The target is a two-component response regulator from Paracoccaceae, possibly a single domain of the full protein. Its binding site spans helices, strands and loops, with a polar patch around a lysine and a glutamine, a strand aspartate, and a C-terminal helix mixing acidic and nonpolar side chains.

Target sequence: MTFSDLSVLHVEDEIIVAIETASVLADLGFGSVRVAHTLKSAESLVLAERFDVALLDVNLGNGERTIELGIALRERGTHVIFASGYNKCELGERLQSFDFIEKPLSRSDIEEVIHDILTARMSA

Starting binder, a nanobody of 113 residues: QVQLVESGGGLVQPGRSLRLSCAASGYTFRFLNRAWYRQAPGKQRELVASISSKGSTYYADSVKGRFTISRDNGKNTVYLQMNSLKPEDTAVYYCNVGGPSYWGQGTQVTVSS

Predicted starting complex, target first:
């Protein structure tokens, strides 16, 4: 299955992690993989482009959080997945309705969640 | 076609238990978040419990210690065990799969003497 018509946004402040994750996303076959390392640059990308999937690190290294960005993206029809070093129950009620991956991100975790999302979308 | 079907609701007396089930068909959701929400008359839909693909759970304060969420990926089903039911638990209960939201049609739970 190819995702060549689909686009994904990854927001991650740690550059090595972002590069590794973007490589996994490209290997899955997304036609567009965009990476932002700050909330400001992520917001600029969202204003300029549409995304089918967003993989958002909840906490960025400067104390900023991607929670409001993720909520706004979901309201626009983007499937939002949050990633964090904390387990889901520690992140508060607002994140409990989103898909979630505990860091450290593994290739299999990313592949499994994204394949479920996109396969279910195609079945609908 | 993806479908979610809730079952197990009913009318029960306070203090009793019910077990809700949500069976998914059309696709097996092994790796997505599953959740139960409820909506009482005149109120907004609220989160009751959620469970991640790796089994991490969350409960609303109003149900902690009384309700237990679980999932069985082999049966493509999520459950809500509801113990010590109270009249304020009366609501339509909906199951949800994460993402842009697949929802069931709901099952009524009524707790009344």
């Amino acid at each position: 299955m190819t995702f060549s018509d689909l686009s994904v946004l990854h927001v991650e402040d740690e550059i090595i992690v972002a590069i590794e994750t973007a490589s996994v996303l490209a290997d899955l076959g997304f036609g567009s993989v965009r990476v932002a390392h700050t909330l400001k640059s992520a917001e600029s990308l969202v204003l300029a482009e549409r995304f089918d999937v967003a993989l958002l690190d909840v906490n960025l290294g400067n104390g900023e959080r991607t929670i409001e960005l993720g909520i706004a993206l979901r309201e626009r029809g983007t499937h939002v997945i949050f990633a964090s070093g904390y387990n889901k129950c520690e992140l508060g009620e607002r994140l409990q309705s989103f898909d979630f991956i505990e860091k450290p991100l593994s290739r299999s975790d990313i592949e499994e969640v994204i394949h479920d999302i996109l396969t279910a979308r195609m079945s609908a | 076609q993806v479908q979610l079907v809730e079952s197990g609701g009913g009318l029960v007396q306070p203090g009793r238990s019910l077990r809700l089930s949500c069976a998914a068909s059309g696709y097996t959701f092994r790796f997505l978040n599953r959740a139960w929400y409820r909506q009482a008359p005149g109120k907004q839909r609220e989160l009751v419990a959620s469970i991640s693909s790796k089994g991490s759970t969350y409960y609303a304060d109003s149900v902690k210690g009384r309700f237990t969420i679980s999932r069985d990926n082999g049966k493509n089903t999520v459950y809500l065990q509801m113990n010590s039911l109270k009249p304020e638990d009366t609501a339509v209960y909906y199951c949800n799969v994460g993402g842009p939201s697949y929802w069931g049609q709901g099952t009524q739970v009524t707790v009344s003497s």

Numbering runs sequentially along each chain and follows no antibody scheme. Every structure and outcome here reflects a computed view of the interface, not a laboratory measurement.

Initially, the binder's CDR1 lies along the target's C-terminal helix, CDR2 meets target E93 and Q96, and CDR3 reaches target H79, D99 and A120. All mutations are in the binder, and each candidate is compared with the current lead, the best design up to that point.

## Candidate 1: position 57

The T57→Y mutant, altered in CDR2, looks like an improvement in predicted binding. Threonine only grazes target C89, and tyrosine does little more, brushing C89 and K88. The gains lie elsewhere: binder S56 hydrogen-bonds to the backbone of target K88, while binder L47 and S50 settle against target E93 and Q96, respectively. The ring may therefore help by positioning its neighbours. This candidate becomes the current lead.

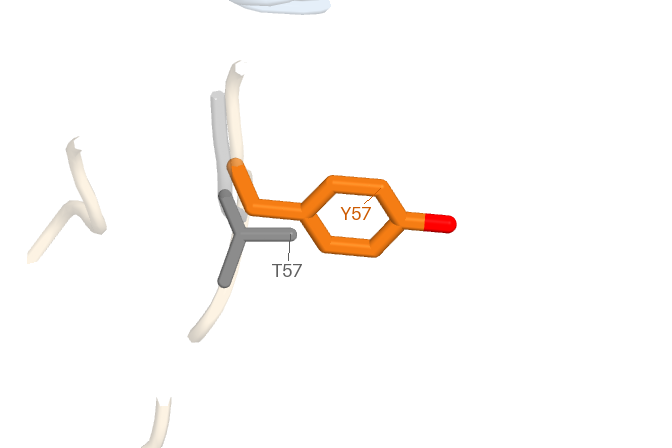
T57→Y, with the old side chain in gray and the new in orange; target residues, blue in these close-ups, are too distant to be drawn here. Throughout, dashed lines are the polar contacts of just the one model drawn; the text goes by what most predictions agree on, which may be fewer bonds.

## Candidate 2: position 29

F29→Y, in CDR1, seems not to matter for modelled binding. Either ring rests against target A120, and the added hydroxyl finds no hydrogen-bond partner. The current lead is unchanged.

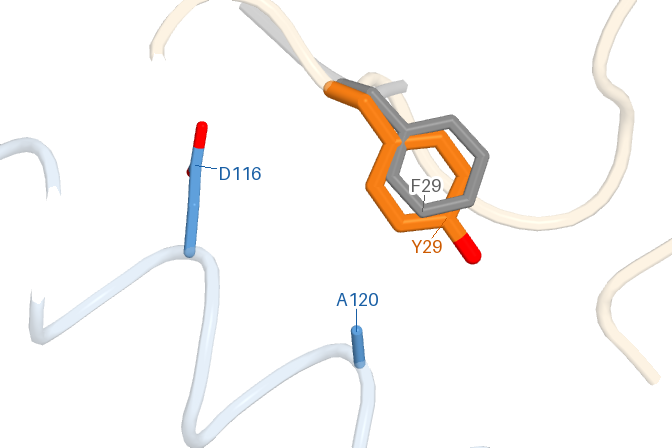
F29→Y beside target D116 and A120.

## Candidate 3: position 31

On this prediction, F31→Y in CDR1 would leave binding about the same. Both rings lie across target E112, V113 and D116, and the backbone hydrogen bond to D116 persists. The helix surface apparently accepts a hydroxyl without rewarding it, and the mutation is not kept.

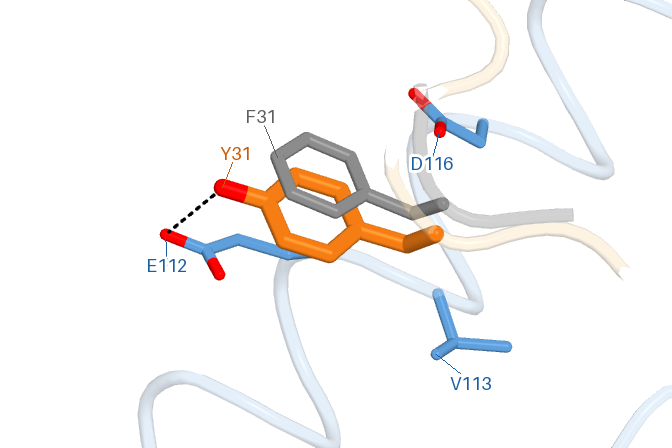
F31→Y with target E112, V113 and D116.

## Candidate 4: positions 27, 33 and 56

The mutant combining Y27→F, N33→Y and S56→D looks like a large step backward in the model, which cannot place it reliably on the target. In the current lead, binder Y27 hydrogen-bonds to target D116, and binder S56 to the backbone of target K88. Binder N33 bonds to target K88 and the Q96 backbone, and through its own backbone to D99. Replacing this compact amide with a bulky ring could disrupt the network, but no single mutation can be blamed. All are discarded.

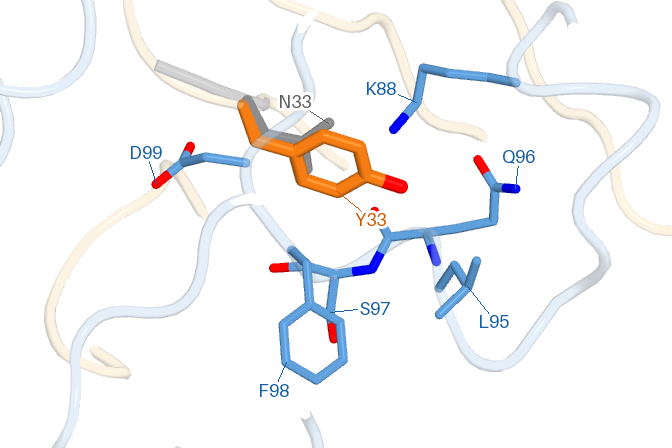
N33→Y, laid onto the earlier design's pose, near target K88, Q96, F98 and D99.

## Candidate 5: position 50

S50→K, in CDR2, seems to hurt predicted binding severely. The serine sits against target Q96 and hydrogen-bonds to it, whereas lysine yields no dependable model of the complex. A long, charged side chain probably cannot fit where a small hydroxyl does. Serine stays.

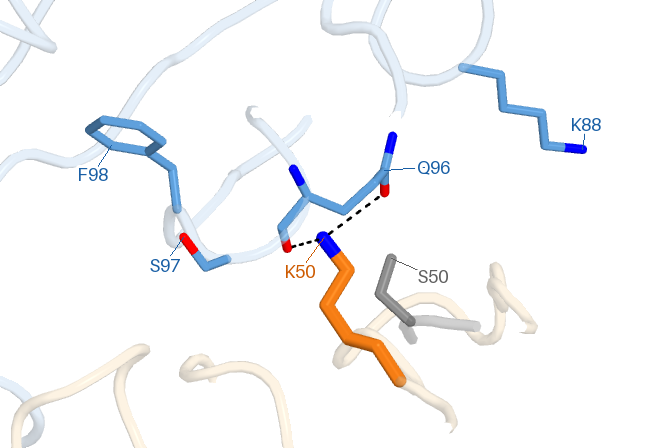
S50→K near target K88, Q96, S97 and F98.

## Candidate 6: position 27

On this prediction, Y27→S in CDR1 would make binding stronger. The tyrosine hydrogen-bonds to target D116 and lies against T119 and A120, and serine retains only the A120 contact. However, the backbone of binder G26 gains a hydrogen bond to target S123. Removing the ring may let the loop settle better against the end of the helix. This becomes the current lead, carrying T57→Y and Y27→S.

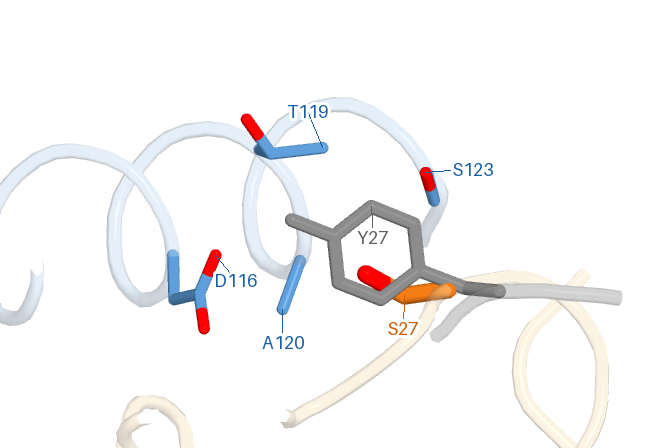
Y27→S with target D116, T119, A120 and S123.

## Candidate 7: position 29

The F29→Y mutant, now made alongside binder S27, looks like a step backward in predicted binding. The ring still meets target A120, but binder G26 loses its bond to target S123, and binder S27 leaves A120. A previously neutral mutation thus seems to disturb the loop arrangement that came with the serine. It is not adopted.

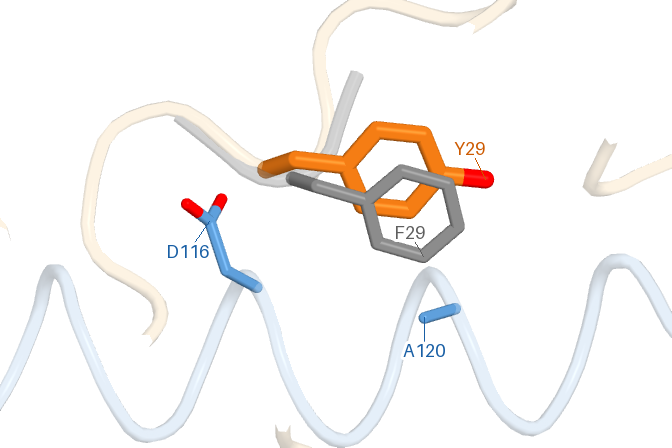
F29→Y near target D116 and A120.

## Candidate 8: positions 26, 50 and 58

Together, G26→V, S50→N and Y58→L seem to hurt modelled binding badly, leaving the binder's placement uncertain. In the current lead, binder G26 bonds through its backbone to target S123, binder S50 bonds to target Q96, and binder Y58 covers target C89, G92, E93 and Q96. Lost backbone flexibility, crowding and removal of a flat ring are all plausible causes that cannot be separated here. None of the mutations is kept.

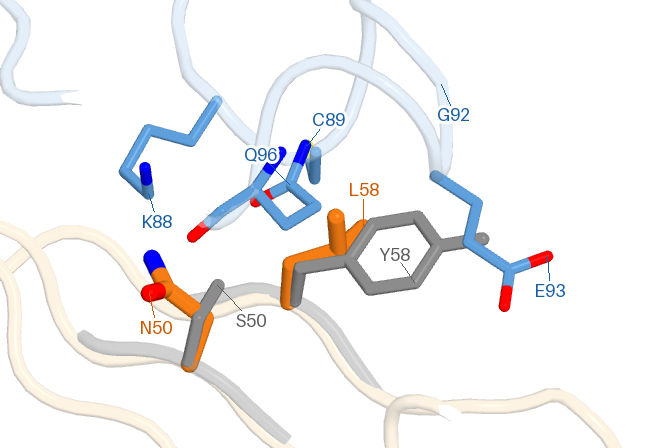
Y58→L and S50→N, laid onto the earlier design's pose, with target K88, C89, G92, E93 and Q96.

## Candidate 9: position 56

On this prediction, S56→T in CDR2 would make binding much weaker. Serine nestles against target K88, but threonine makes no lasting contact, and binder S50 loses its hold on target Q96. New contacts elsewhere, including a bond from binder N33 to the target S97 backbone, do not compensate. Even an extra methyl group appears enough to unseat CDR2, so serine remains.

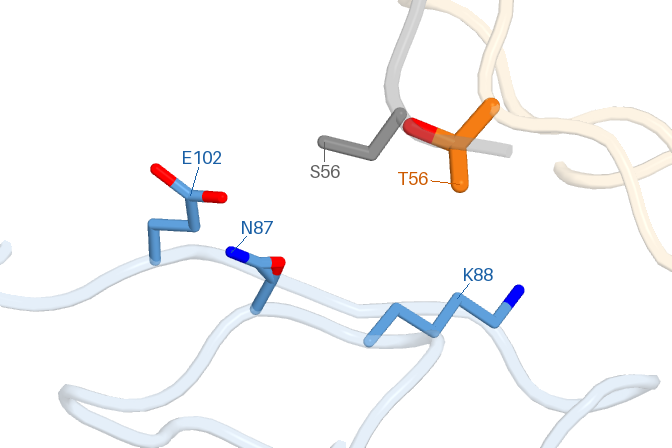
S56→T near target N87, K88 and E102.

## Candidate 10: position 56

The S56→R mutant looks like a major setback in predicted binding. Arginine trades the contact with target K88 for a salt bridge to target E102. Meanwhile, binder S50 loses its hydrogen bond to target Q96, and binder N33 shifts from target F98 to the S97 backbone. As with threonine, a larger residue seems to displace its neighbours, at a cost the charge pair cannot repay. The current lead stands.

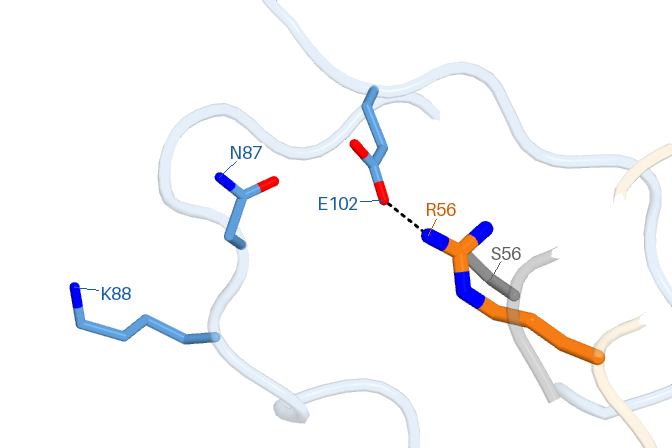
S56→R near target N87, K88 and E102.

## Candidate 11: positions 29, 31 and 53

In combination, F29→Y, F31→Y and S53→G seem to help predicted binding. Both tyrosines preserve the phenylalanines' contacts, and CDR2 position 53 has no stable target partner before or after. Binder K54 gains a salt bridge to target E112, and framework Y37 meets target S97, although binder V2, G26 and S27 lose contacts near the end of the helix.

Glycine might free CDR2 to present its lysine, and neither tyrosine helps alone in earlier candidates. Yet S53→G is never tested by itself, so the credit belongs to the set. All three mutations enter the current lead.

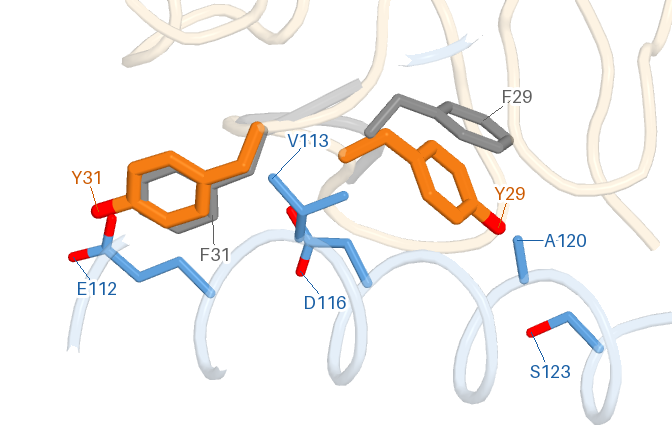
F31→Y and F29→Y with target E112, V113, D116, A120 and S123.

## Candidate 12: position 58

On this prediction, Y58→I in CDR2 would make binding far weaker. Tyrosine spans target K88, C89, G92, E93 and Q96, whereas isoleucine reaches only C89 and Q96. Binder S56 also loses target K88, and binder N33 loses its packing against target D99. A broad ring probably suits the flat surface around target G92 better than a branched aliphatic chain does. Tyrosine is retained.

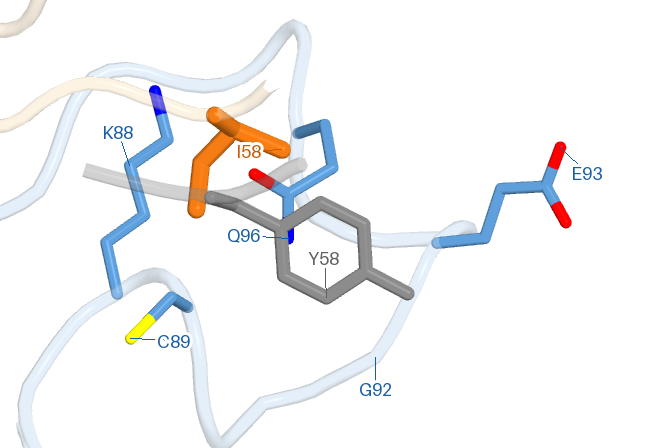
Y58→I with target K88, C89, G92, E93 and Q96.

## Candidate 13: positions 31, 57 and 102

The mutant carrying Y31→R, Y57→L and Y102→R looks far poorer in the model, with no trustworthy binding arrangement. It removes binder Y31 from the helix face, Y57 from the edge of the site, and CDR3's Y102, which bonds to the target A120 backbone and touches A124. Arginine might seem suited to the acidic helix, but it may replace a ring's packing poorly. The individual effects are unresolved, and the set is dropped.

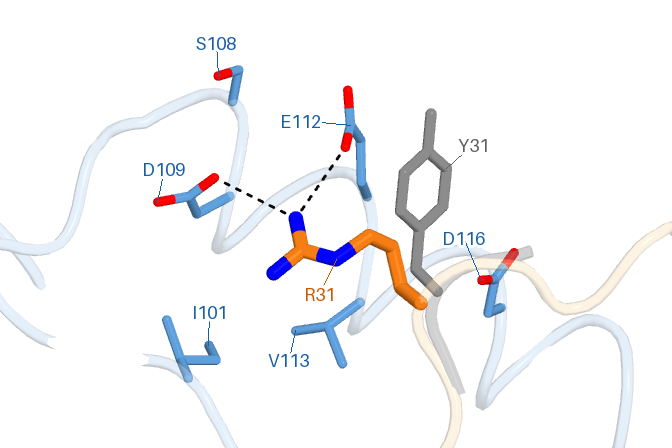
Y31→R near target D109, E112, V113 and D116.

## Candidate 14: position 57

Y57→Q seems to hurt modelled binding. Tyrosine skims target K88 and C89, glutamine skims only C89, and binder P100 loses contact with target R121. These small changes do not readily explain the decline, though it agrees with the earlier preference for tyrosine over threonine. The current lead keeps Y57.

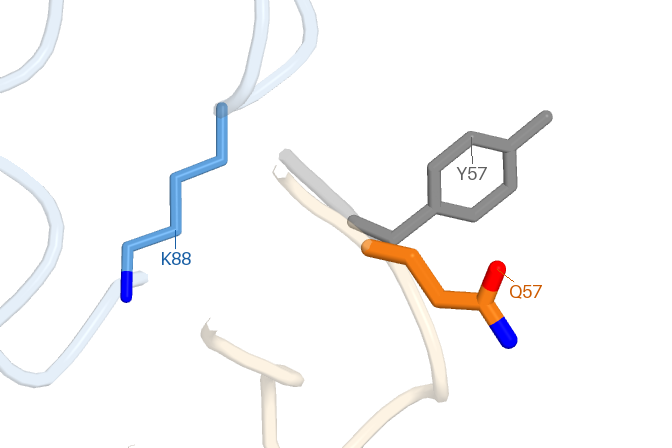
Y57→Q near target K88.

## Candidate 15: position 50

On this prediction, S50→F would make binding much weaker, and no reliable docking emerges. Phenylalanine cannot supply the serine's hydrogen bond to target Q96. Since charged and aromatic replacements both fare badly, as does the combination containing asparagine, limited space is a likely explanation. Serine again stays.

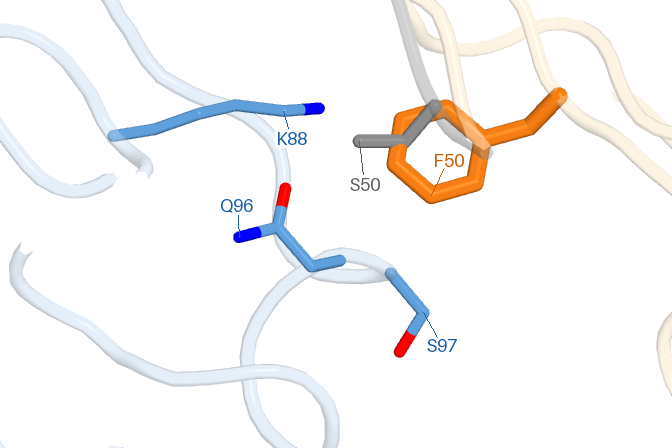
S50→F near target K88, Q96 and S97.

## Candidate 16: positions 27, 96 and 100

The mutant with S27→G, N96→K and P100→A looks like a large step backward in predicted binding. Binder positions 27 and 96 touch the target only lightly before and after. In CDR3, proline fits against target H79, A120 and R121, while alanine merely brushes H79. Binder Y37 and S50 also lose packing against target S97 and Q96, respectively. Losing the rigid proline is a plausible cause, but is not isolated. No mutation carries forward.

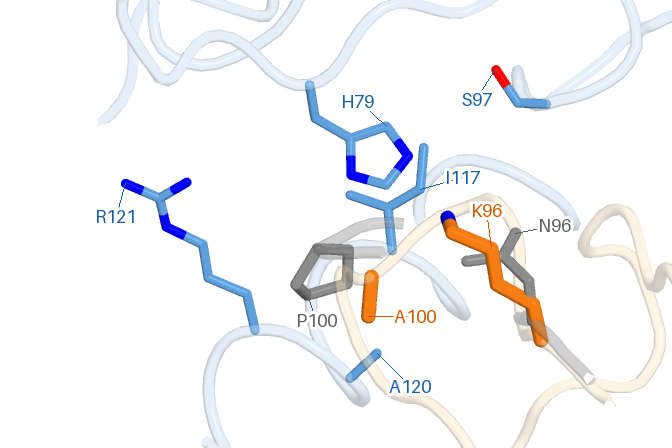
P100→A and N96→K with target H79, S97, I117, A120 and R121.

## Candidate 17: position 32

L32→F, in CDR1, seems to hurt predicted binding. Leucine lies against target D116 and I117, and phenylalanine extends this reach to D99 and A120. However, binder N33 loses packing against target D99, G99 its backbone bond to target H79, and P100 its contact with target R121. The larger ring apparently gains surface by crowding its neighbours, so leucine is kept.

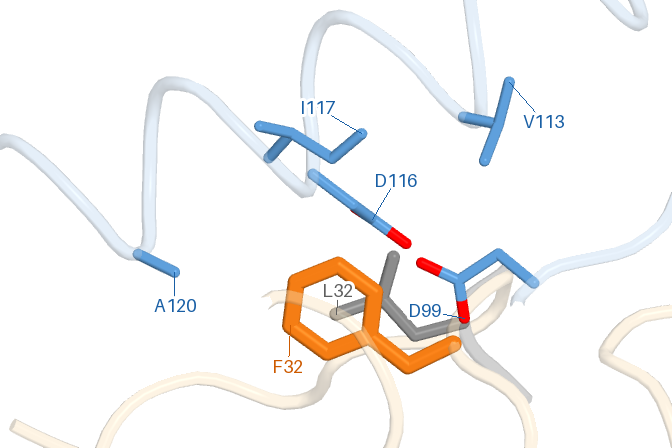
L32→F with target D99, V113, D116, I117 and A120.

## Candidate 18: position 29

On this prediction, Y29→L would make little difference to binding. Tyrosine rests on target A120, whereas leucine only grazes A120 and D116. Other contacts may offset this, including a restored bond from the binder G26 backbone to target S123. The current lead is unchanged.

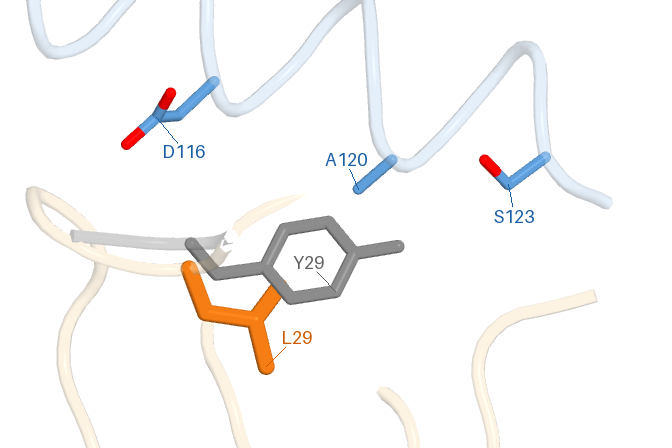
Y29→L near target D116, A120 and S123.

## The resulting design

Candidate 11 is the best design overall, carrying Y27→S, F29→Y, F31→Y, S53→G and T57→Y. Its predicted binding is far better than that of the starting nanobody, and its interface is modelled with confidence.

Final sequence: QVQLVESGGGLVQPGRSLRLSCAASGSTYRYLNRAWYRQAPGKQRELVASISGKGSYYYADSVKGRFTISRDNGKNTVYLQMNSLKPEDTAVYYCNVGGPSYWGQGTQVTVSS

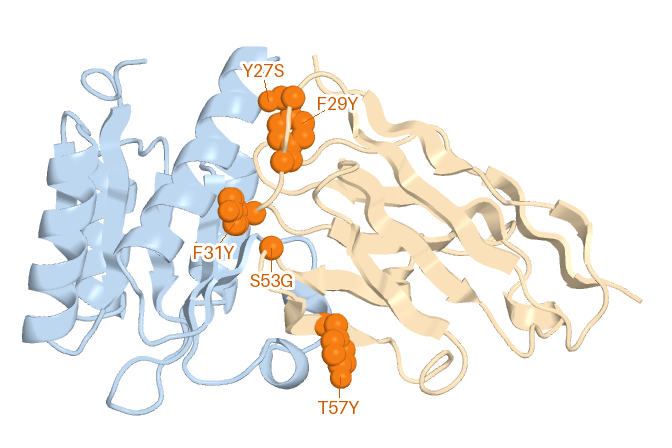
The final complex, with the target in pale blue, the binder in pale orange and side chains that differ from the start as orange spheres.

## What the target favors

Around target K88 and Q96, the predictions favor small serines at binder positions 50 and 56 and a broad tyrosine at 58. Tyrosine is also preferred at 57, despite little direct contact. Binder N33 links this patch to target D99, although its importance is never tested alone.

Along the C-terminal helix, the predictions favor leucine over phenylalanine at binder position 32 and serine over tyrosine at 27. Either phenylalanine or tyrosine serves at 31, while position 29 tolerates leucine and responds to its context. The best model also includes salt bridges from binder K54, beside G53, to target D109 and E112, with binder G99, P100 and Y102 holding the region around target H79 and A120. These roles are not established individually.

The predictions argue against enlarging binder positions 32, 50 or 56, replacing the ring at 58 with a branched chain, or gaining a new contact at the expense of the surrounding hydrogen bonds.